# A nanobody against a HigA family antidote protein from Pedobacter

An isoleucine projects from a helix of the target, and three side chains of the starting nanobody gather around it. Glutamates and a patch of nonpolar residues lie nearby. The target is a HigA family addiction module antidote protein from Pedobacter.

Target sequence: MKRHNGPHINPGELLRDEVIQERGLTIEEGAILLGISTDELNKIYCGENLITKQIAIKISQVFGGNSELWIRIQNSFLNGATT

Starting nanobody (VHH): QVQLVESGGGLVQAGGSLRLSCTASGYDGEFDILAWYRQAPGKERELVAAIGRGGNTYYADSVKGRFTISRDNTKNTVSLQMDSLKPEDTAVYYCNALDFGRGGRIGERFWGQGTQVTVSS

The predicted pose of the binder on its target:
Amino acid sequence: MKRHNGPHINPGELLRDEVIQERGLTIEEGAILLGISTDELNKIYCGENLITKQIAIKISQVFGGNSELWIRIQNSFLNGATT
Amino acid sequence: QVQLVESGGGLVQAGGSLRLSCTASGYDGEFDILAWYRQAPGKERELVAAIGRGGNTYYADSVKGRFTISRDNTKNTVSLQMDSLKPEDTAVYYCNALDFGRGGRIGERFWGQGTQVTVSS
């Protein structure tokens, strides 16, 4: 399914910029709310770790929105990088 | 009007302990995050410890293993147990409460007035 022809969005940067920083939260505060370590959240921001299904559910429970959208964005990003 | 009042500061010798407490009044509900910051003379305010609604915690590396944060949501109270105190812990300690704006509400942060902790050699 095609959503758009633009650049693929890094889901970790989307989480950092449009969810956590947009609400005036620090990475430490975001990590507390998501129930993960600051180190793990930093790795997600940088693209070193994936947003797992469990983390996507937590993002939606805490911040609202659709957890499946996070997985779709991530799959689009990963496919746009190589495949 | 939301007010945060800190207590428990004071003068203590190195190796001693203090327990800080902060109670919020005038707020209807539970805060998303309660935290303790500190500011020593000539330094920027720094996060010391924080605790989320579900009990998840953060500690600065300089206090891990010595400080313990806890919260009582029924009383809107956050506490910081400070053990094995060092002269470097000398600072004004500030309570901070965060409501990040669930359900379309505007997010707000609230600060206490601060309580002095002085650790002598």

All structures and binding outcomes here are computational estimates, and none has been measured. Numbering runs sequentially along each chain and follows no antibody scheme. Each trial edits the reference, meaning the best binder so far, and is compared with it.

At the start, binder I33, N56 and Y58 surround that isoleucine, target I32, while framework L47 rests against target E28. In CDR3, L98 and F100 cover the nonpolar patch, and R109 pairs with target E29.

## The helix face and the nonpolar patch

Trial 1 combines D32R in CDR1 with N56L and Y58M in CDR2, and the result is a large predicted loss. In the reference, binder D32 grazes target L33, binder N56 hydrogen-bonds to the backbone of target I32, and binder Y58 lies against target E28 and I32. The variant has no reliable placement on the target, and the effects of the three edits cannot be separated.

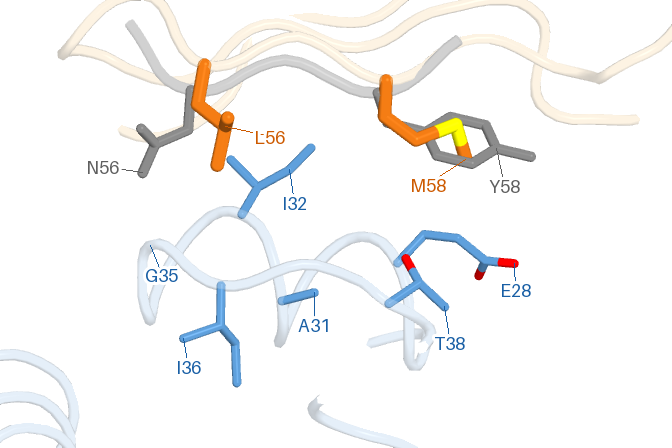
Y58M and N56L beside target E28, I32 and G35, with old side chains in gray, new ones in orange and target residues in blue. These views use one predicted model apiece and draw its polar contacts as dashes; only those that persist from model to model count as bonds in the text.

Trial 2, F100D in CDR3, gives a large predicted loss. The phenylalanine spans target R23, L25, L33, V62 and F63, whereas aspartate only brushes L33 and V62. A short, charged side chain probably covers too little of this greasy surface and is costly to remove from water.

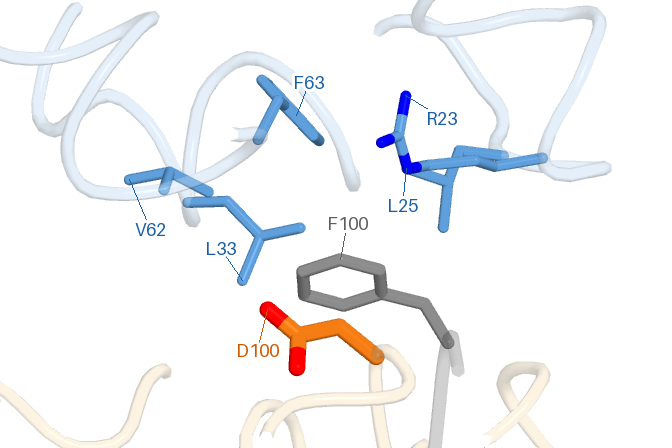
F100D among target R23, L25, L33, V62 and F63.

In trial 3, R109Y in CDR3 brings a large predicted loss. Arginine forms a salt bridge with target E29 and a hydrogen bond to the backbone of target G24. With tyrosine, the model finds no convincing complex, which suggests that the charge pair helps locate the binder.

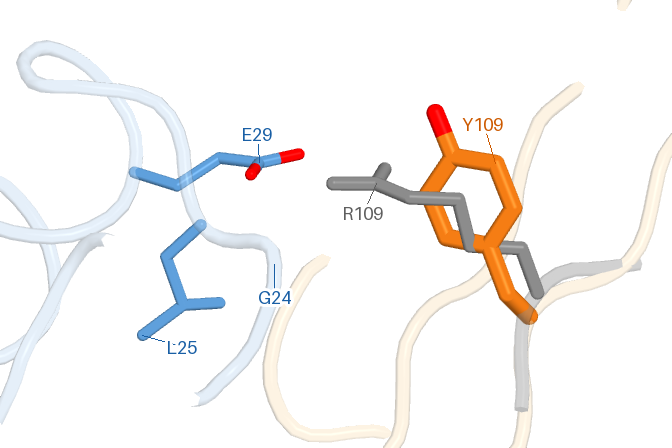
R109Y near target G24, L25 and E29, with the variant laid onto the earlier design's pose.

Trial 4 makes the CDR1 edit D32T, and the predicted loss is large. The aspartate makes only glancing contact with target L33, yet threonine leaves the binding orientation uncertain. The contacts do not explain an effect this size.

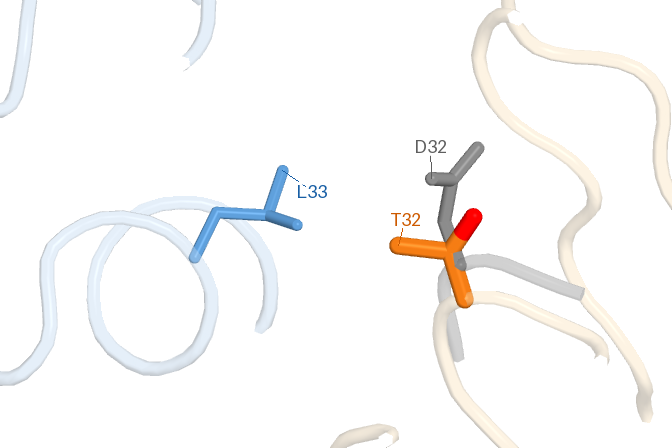
D32T beside target L33.

Trial 5 joins I51S in CDR2 with L98G and R102L in CDR3, for a predicted loss. The new L102 settles against target V62 and F63, where arginine only skimmed target Q61 and V62. However, binder G98 gives up target L25, binder S51 drops a faint contact with target I32, and binder F100 loses target R23, L33 and V62. The added packing may come at the expense of more useful packing, though no single edit can be blamed.

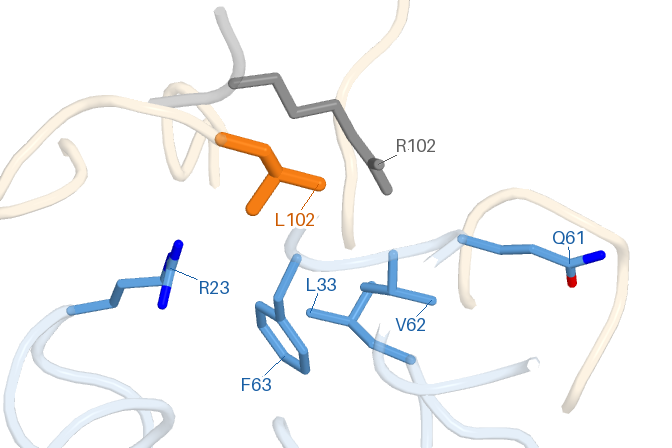
R102L near target R23, L33, Q61, V62 and F63.

Trial 6, F100L, yields a predicted gain and becomes the reference. Leucine keeps only target L33 from the phenylalanine's partners, while binder G104 gains a backbone-to-backbone hydrogen bond with target V62. Set beside F100D, this suggests that the position needs nonpolar character but not a ring. The smaller side chain may let CDR3 settle more comfortably.

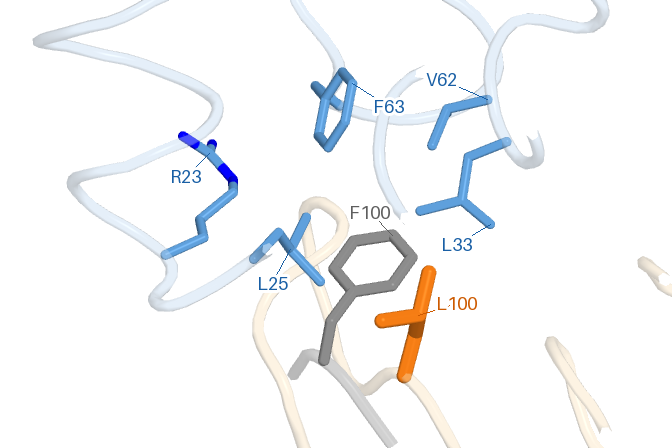
F100L among target R23, L25, L33, V62 and F63.

## Charged and polar positions around the interface

Trial 7 returns to CDR1 with D32H and produces a large predicted loss. The aspartate's light touch on target L33 gives way to a complex that cannot be modelled with confidence. Arginine, threonine and histidine all remove a carboxylate here, so the aspartate may matter through its charge or by shaping the loop.

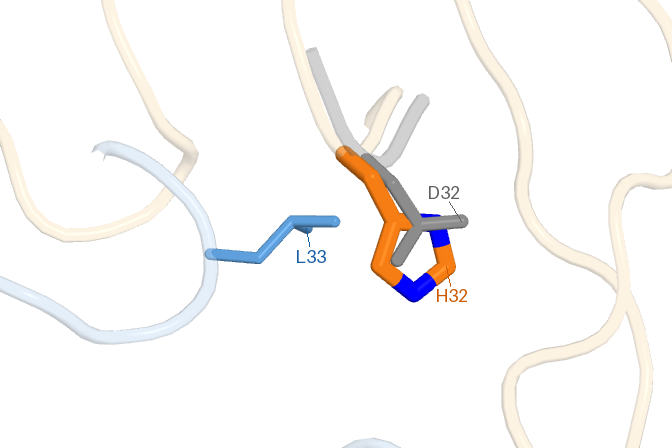
D32H beside target L33.

With D99N in CDR3, trial 8 scores a predicted gain, and the edit joins F100L in the reference. Neither aspartate nor asparagine holds a lasting contact with the target, so the contacts offer no explanation. Removing a negative charge may help near the target's glutamates, or it may alter the loop's preferred shape.

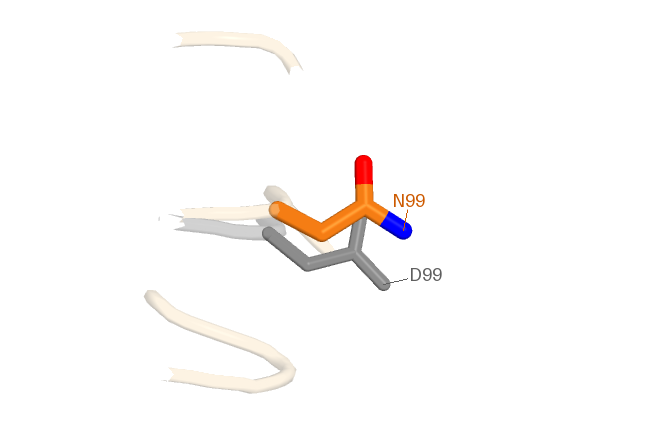
D99N, with no target residue close enough to be drawn.

Trial 9 tests R109H and shows a large predicted loss. Histidine hydrogen-bonds to target E29 in place of the salt bridge. Elsewhere, binder L98 and L100 gain packing on target L25, as does binder I106 on target R23. Binder G103 and G104 lose their hydrogen bonds to target R23 and V62, and binder R105 loses its salt bridge with target E22. A shorter, mostly neutral side chain seems a poor substitute for arginine.

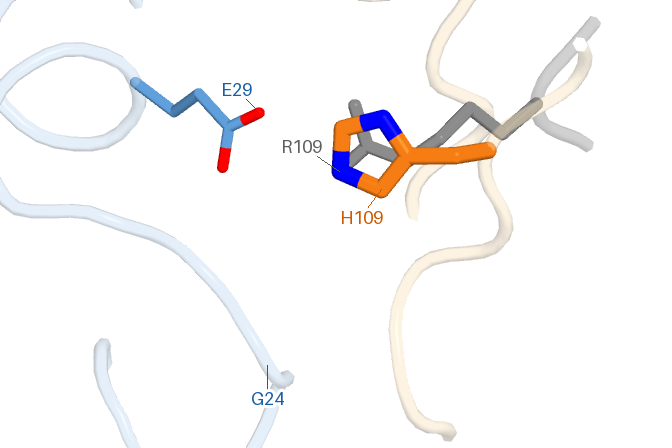
R109H near target G24 and E29.

Trial 10 combines N56S, I106R and R109Y, with a large predicted loss. Binder S56 stays against target I32 without the backbone hydrogen bond, and CDR3 position 106 trades target L25 for target R23. Binder Y109 touches and hydrogen-bonds to target E29 but cannot pair charges with it, and the bond from binder G104 to target V62 disappears. Trial 3 makes R109Y the likeliest cause, although the other edits may contribute.

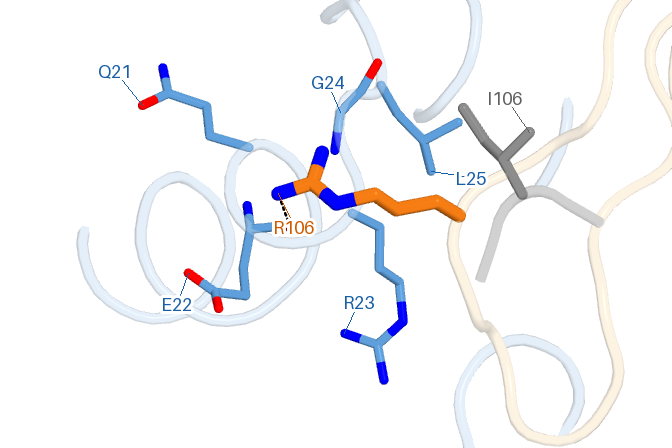
I106R beside target Q21, E22, R23, G24 and L25.

Trial 11 takes N56S alone, and predicted binding is essentially unchanged, so the reference stays. Serine still rests on target I32 but drops the hydrogen bond to its backbone. Binder G104 also loses its bond to target V62. Neither hydrogen bond appears essential, perhaps because water can satisfy the same groups.

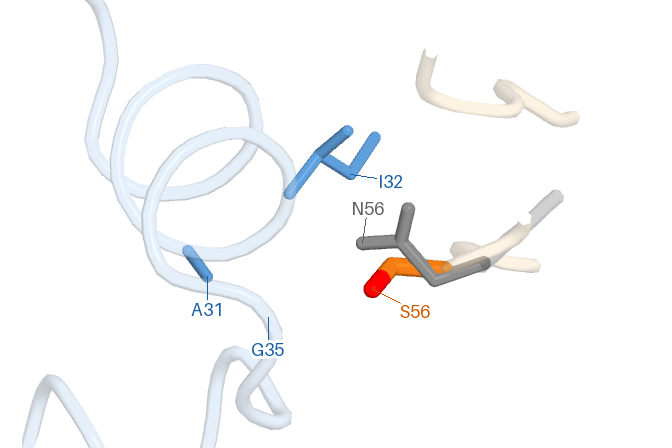
N56S beside target A31, I32 and G35.

Trial 12, R109S, ends in a large predicted loss. Serine has neither the reach nor the charge to reproduce the salt bridge with target E29, and no dependable binding mode emerges. Small and aromatic replacements now point alike to a need for a long, positive side chain.

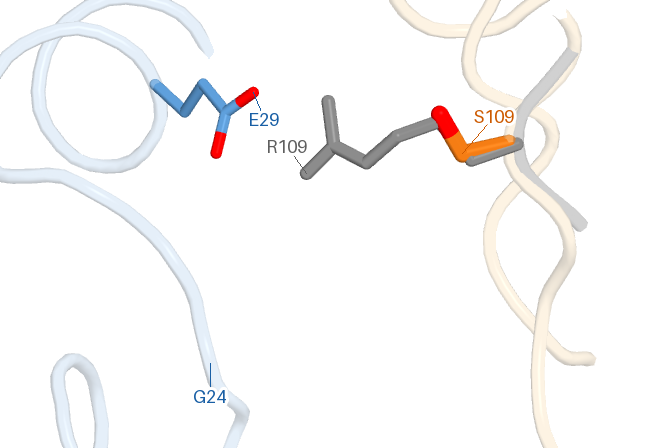
R109S near target G24 and E29, with the variant laid onto the earlier design's pose.

## CDR2 on the helix and CDR3 along the adjoining loop

Trial 13 edits all three CDRs with I33A, Y58R and G104A, and a large predicted loss follows. In the reference, binder I33 bridges target E29, I32 and L33, binder Y58 leans on target E28, and binder G104 bonds to the backbone of target V62. The variant cannot be placed reliably. Reduced nonpolar bulk, the missing ring and a stiffer CDR3 are all possible causes.

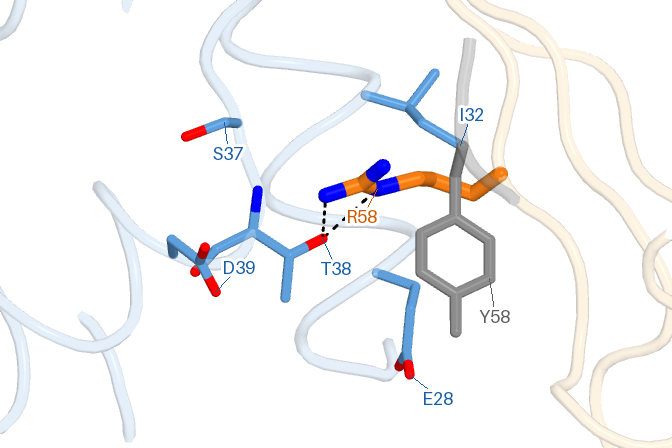
Y58R near target E28, I32, S37, T38 and D39.

Trial 14 brings together N56S, R105G and G107A for a predicted gain, and all three enter the reference. Binder S56 keeps its packing on target I32. Removing binder R105 sacrifices a salt bridge with target E22, but also takes a positive charge away from the like-charged target R23. Binder A107 forms a backbone-to-backbone hydrogen bond with that arginine, where glycine had no stable contact.

The rest of CDR3 adjusts. Its L98 and L100 gain target L25, and L100 also reaches target F63, while binder G103 and G104 lose their hydrogen bonds and binder I106 leaves target L25. Better seating on the nonpolar patch is a plausible reason for the result, which belongs to the edits as a group.

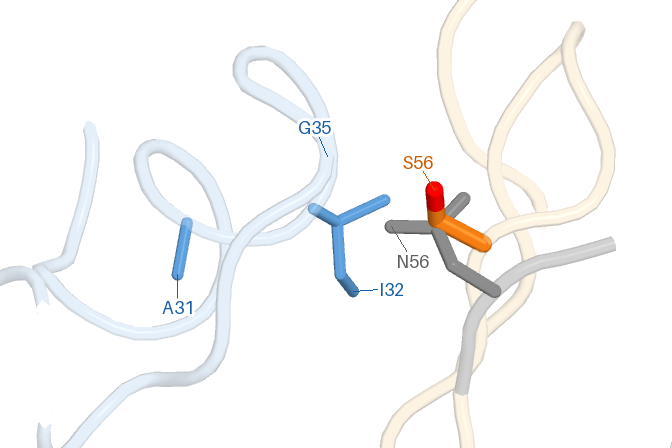
N56S near target A31, I32 and G35.

Trial 15 applies R109Y to this new reference, at a large predicted loss. Tyrosine keeps the hydrogen bond to the backbone of target G24, and it both contacts and hydrogen-bonds to target E29. With the same partners retained and the salt bridge gone, this is the clearest indication that charge matters at this position.

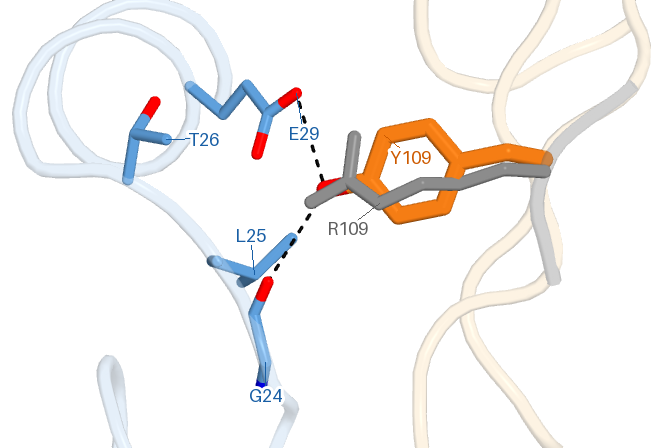
R109Y beside target G24, L25, T26 and E29.

In trial 16, S56R, L98I and G105R together cause a large predicted loss. Binder position 56 moves from target I32 to target G35. Binder I98 keeps the leucine's partners, target L25 and E29, and position 105 still only grazes target R23. Leaving the target's isoleucine could be costly, as could a β-branched side chain at position 98, but this trial cannot distinguish them.

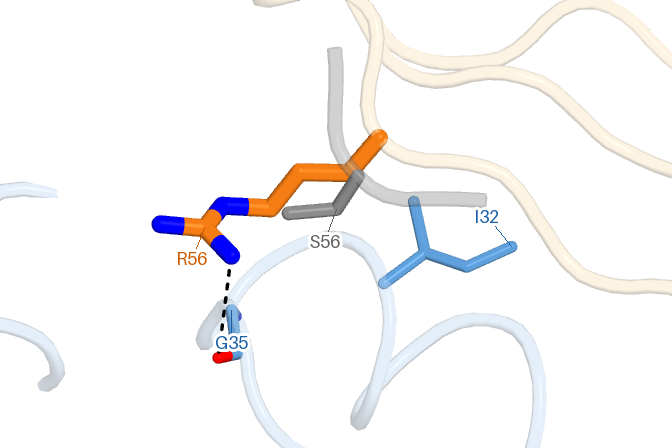
S56R beside target I32 and G35.

Trial 17, S56Y, leaves predicted binding about level and is not carried forward. Tyrosine keeps target I32, extends over target G35 and I36, and hydrogen-bonds to the backbone of target I36 and S37. Binder L100 picks up target V62, while framework L47 loses target E28. The broader footprint brings no net benefit, suggesting that this edge tolerates extra contacts without rewarding them.

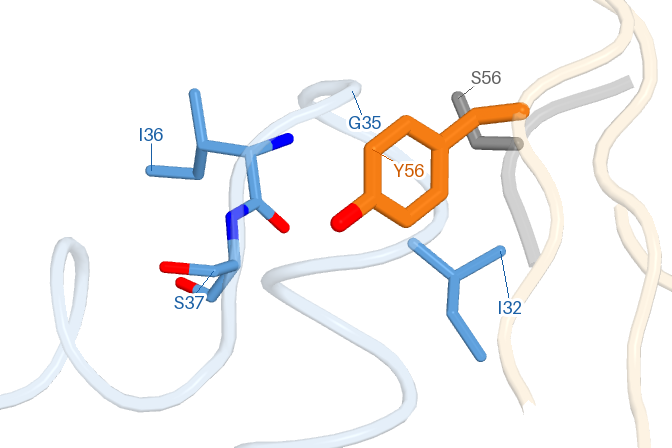
S56Y against target I32, G35, I36 and S37.

Trial 18 isolates G105R and shows no appreciable predicted change, so glycine stays. Either residue makes only marginal contact with target R23. The loss in trial 16 therefore probably involves S56R, L98I or both. Since N56S alone is also neutral, G107A becomes the leading candidate for the gain in trial 14, although it is not tested by itself.

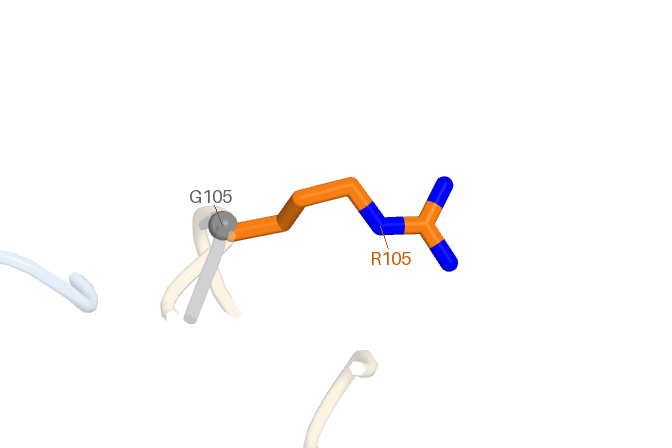
G105R, with no target residue near enough to be drawn.

Trial 19 introduces L98N in CDR3, and the outcome is a large predicted loss. Leucine lies against target L25 and E29, whereas the asparagine variant has no well-defined position on the target. The two side chains are similar in size, so the likely problem is a polar amide where nonpolar packing is needed.

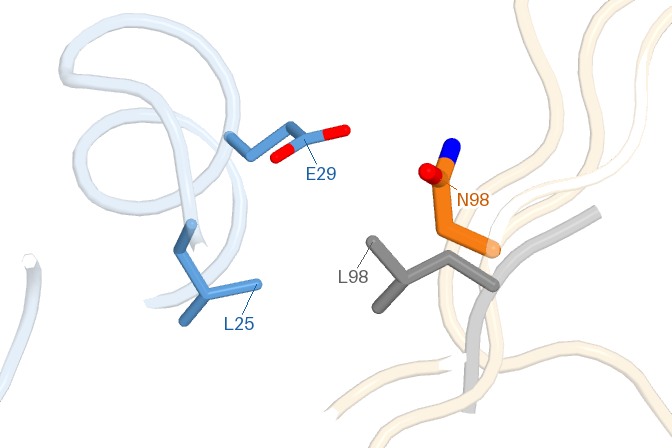
L98N beside target L25 and E29.

## The whole interface

The best design overall comes from trial 14. It carries N56S, D99N, F100L, R105G and G107A, has a confidently modelled interface, and represents a large predicted gain over the start.

Final nanobody: QVQLVESGGGLVQAGGSLRLSCTASGYDGEFDILAWYRQAPGKERELVAAIGRGGSTYYADSVKGRFTISRDNTKNTVSLQMDSLKPEDTAVYYCNALNLGRGGGIAERFWGQGTQVTVSS

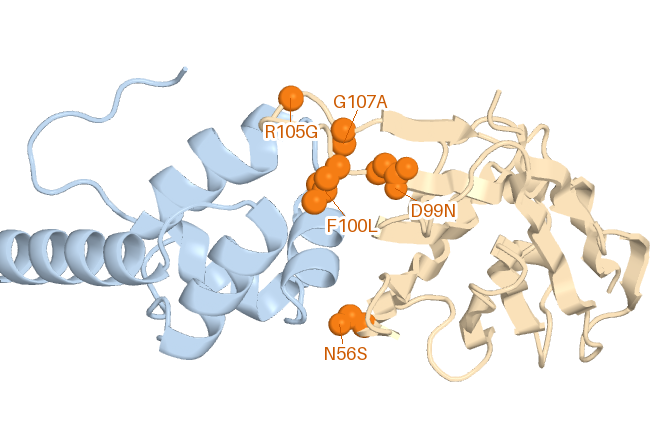
The final complex, with the target in pale blue, the binder in pale orange and side chains that differ from the start as orange spheres.

The predictions favor a binder that sets a charge pair beside compact nonpolar packing. Arginine at binder position 109 pairs with target E29 and bonds to the backbone of target G24. Leucines at binder positions 98 and 100 together cover target L25, L33 and F63. Binder I106 and the backbone of A107 hold target R23, and neutral asparagine is preferred over aspartate at binder position 99.

Along the helix, the favored design retains binder I33, L47 and Y58 against target E28, E29, I32 and L33, although their separate contributions are untested. Binder position 56 accepts asparagine, serine or tyrosine, all of which stay on target I32, and position 105 accepts glycine or arginine.

The predictions disfavor polar or charged replacements for the two CDR3 leucines, neutral hydrogen-bonding substitutes for binder R109, and replacement of binder D32, however little it appears to touch the target.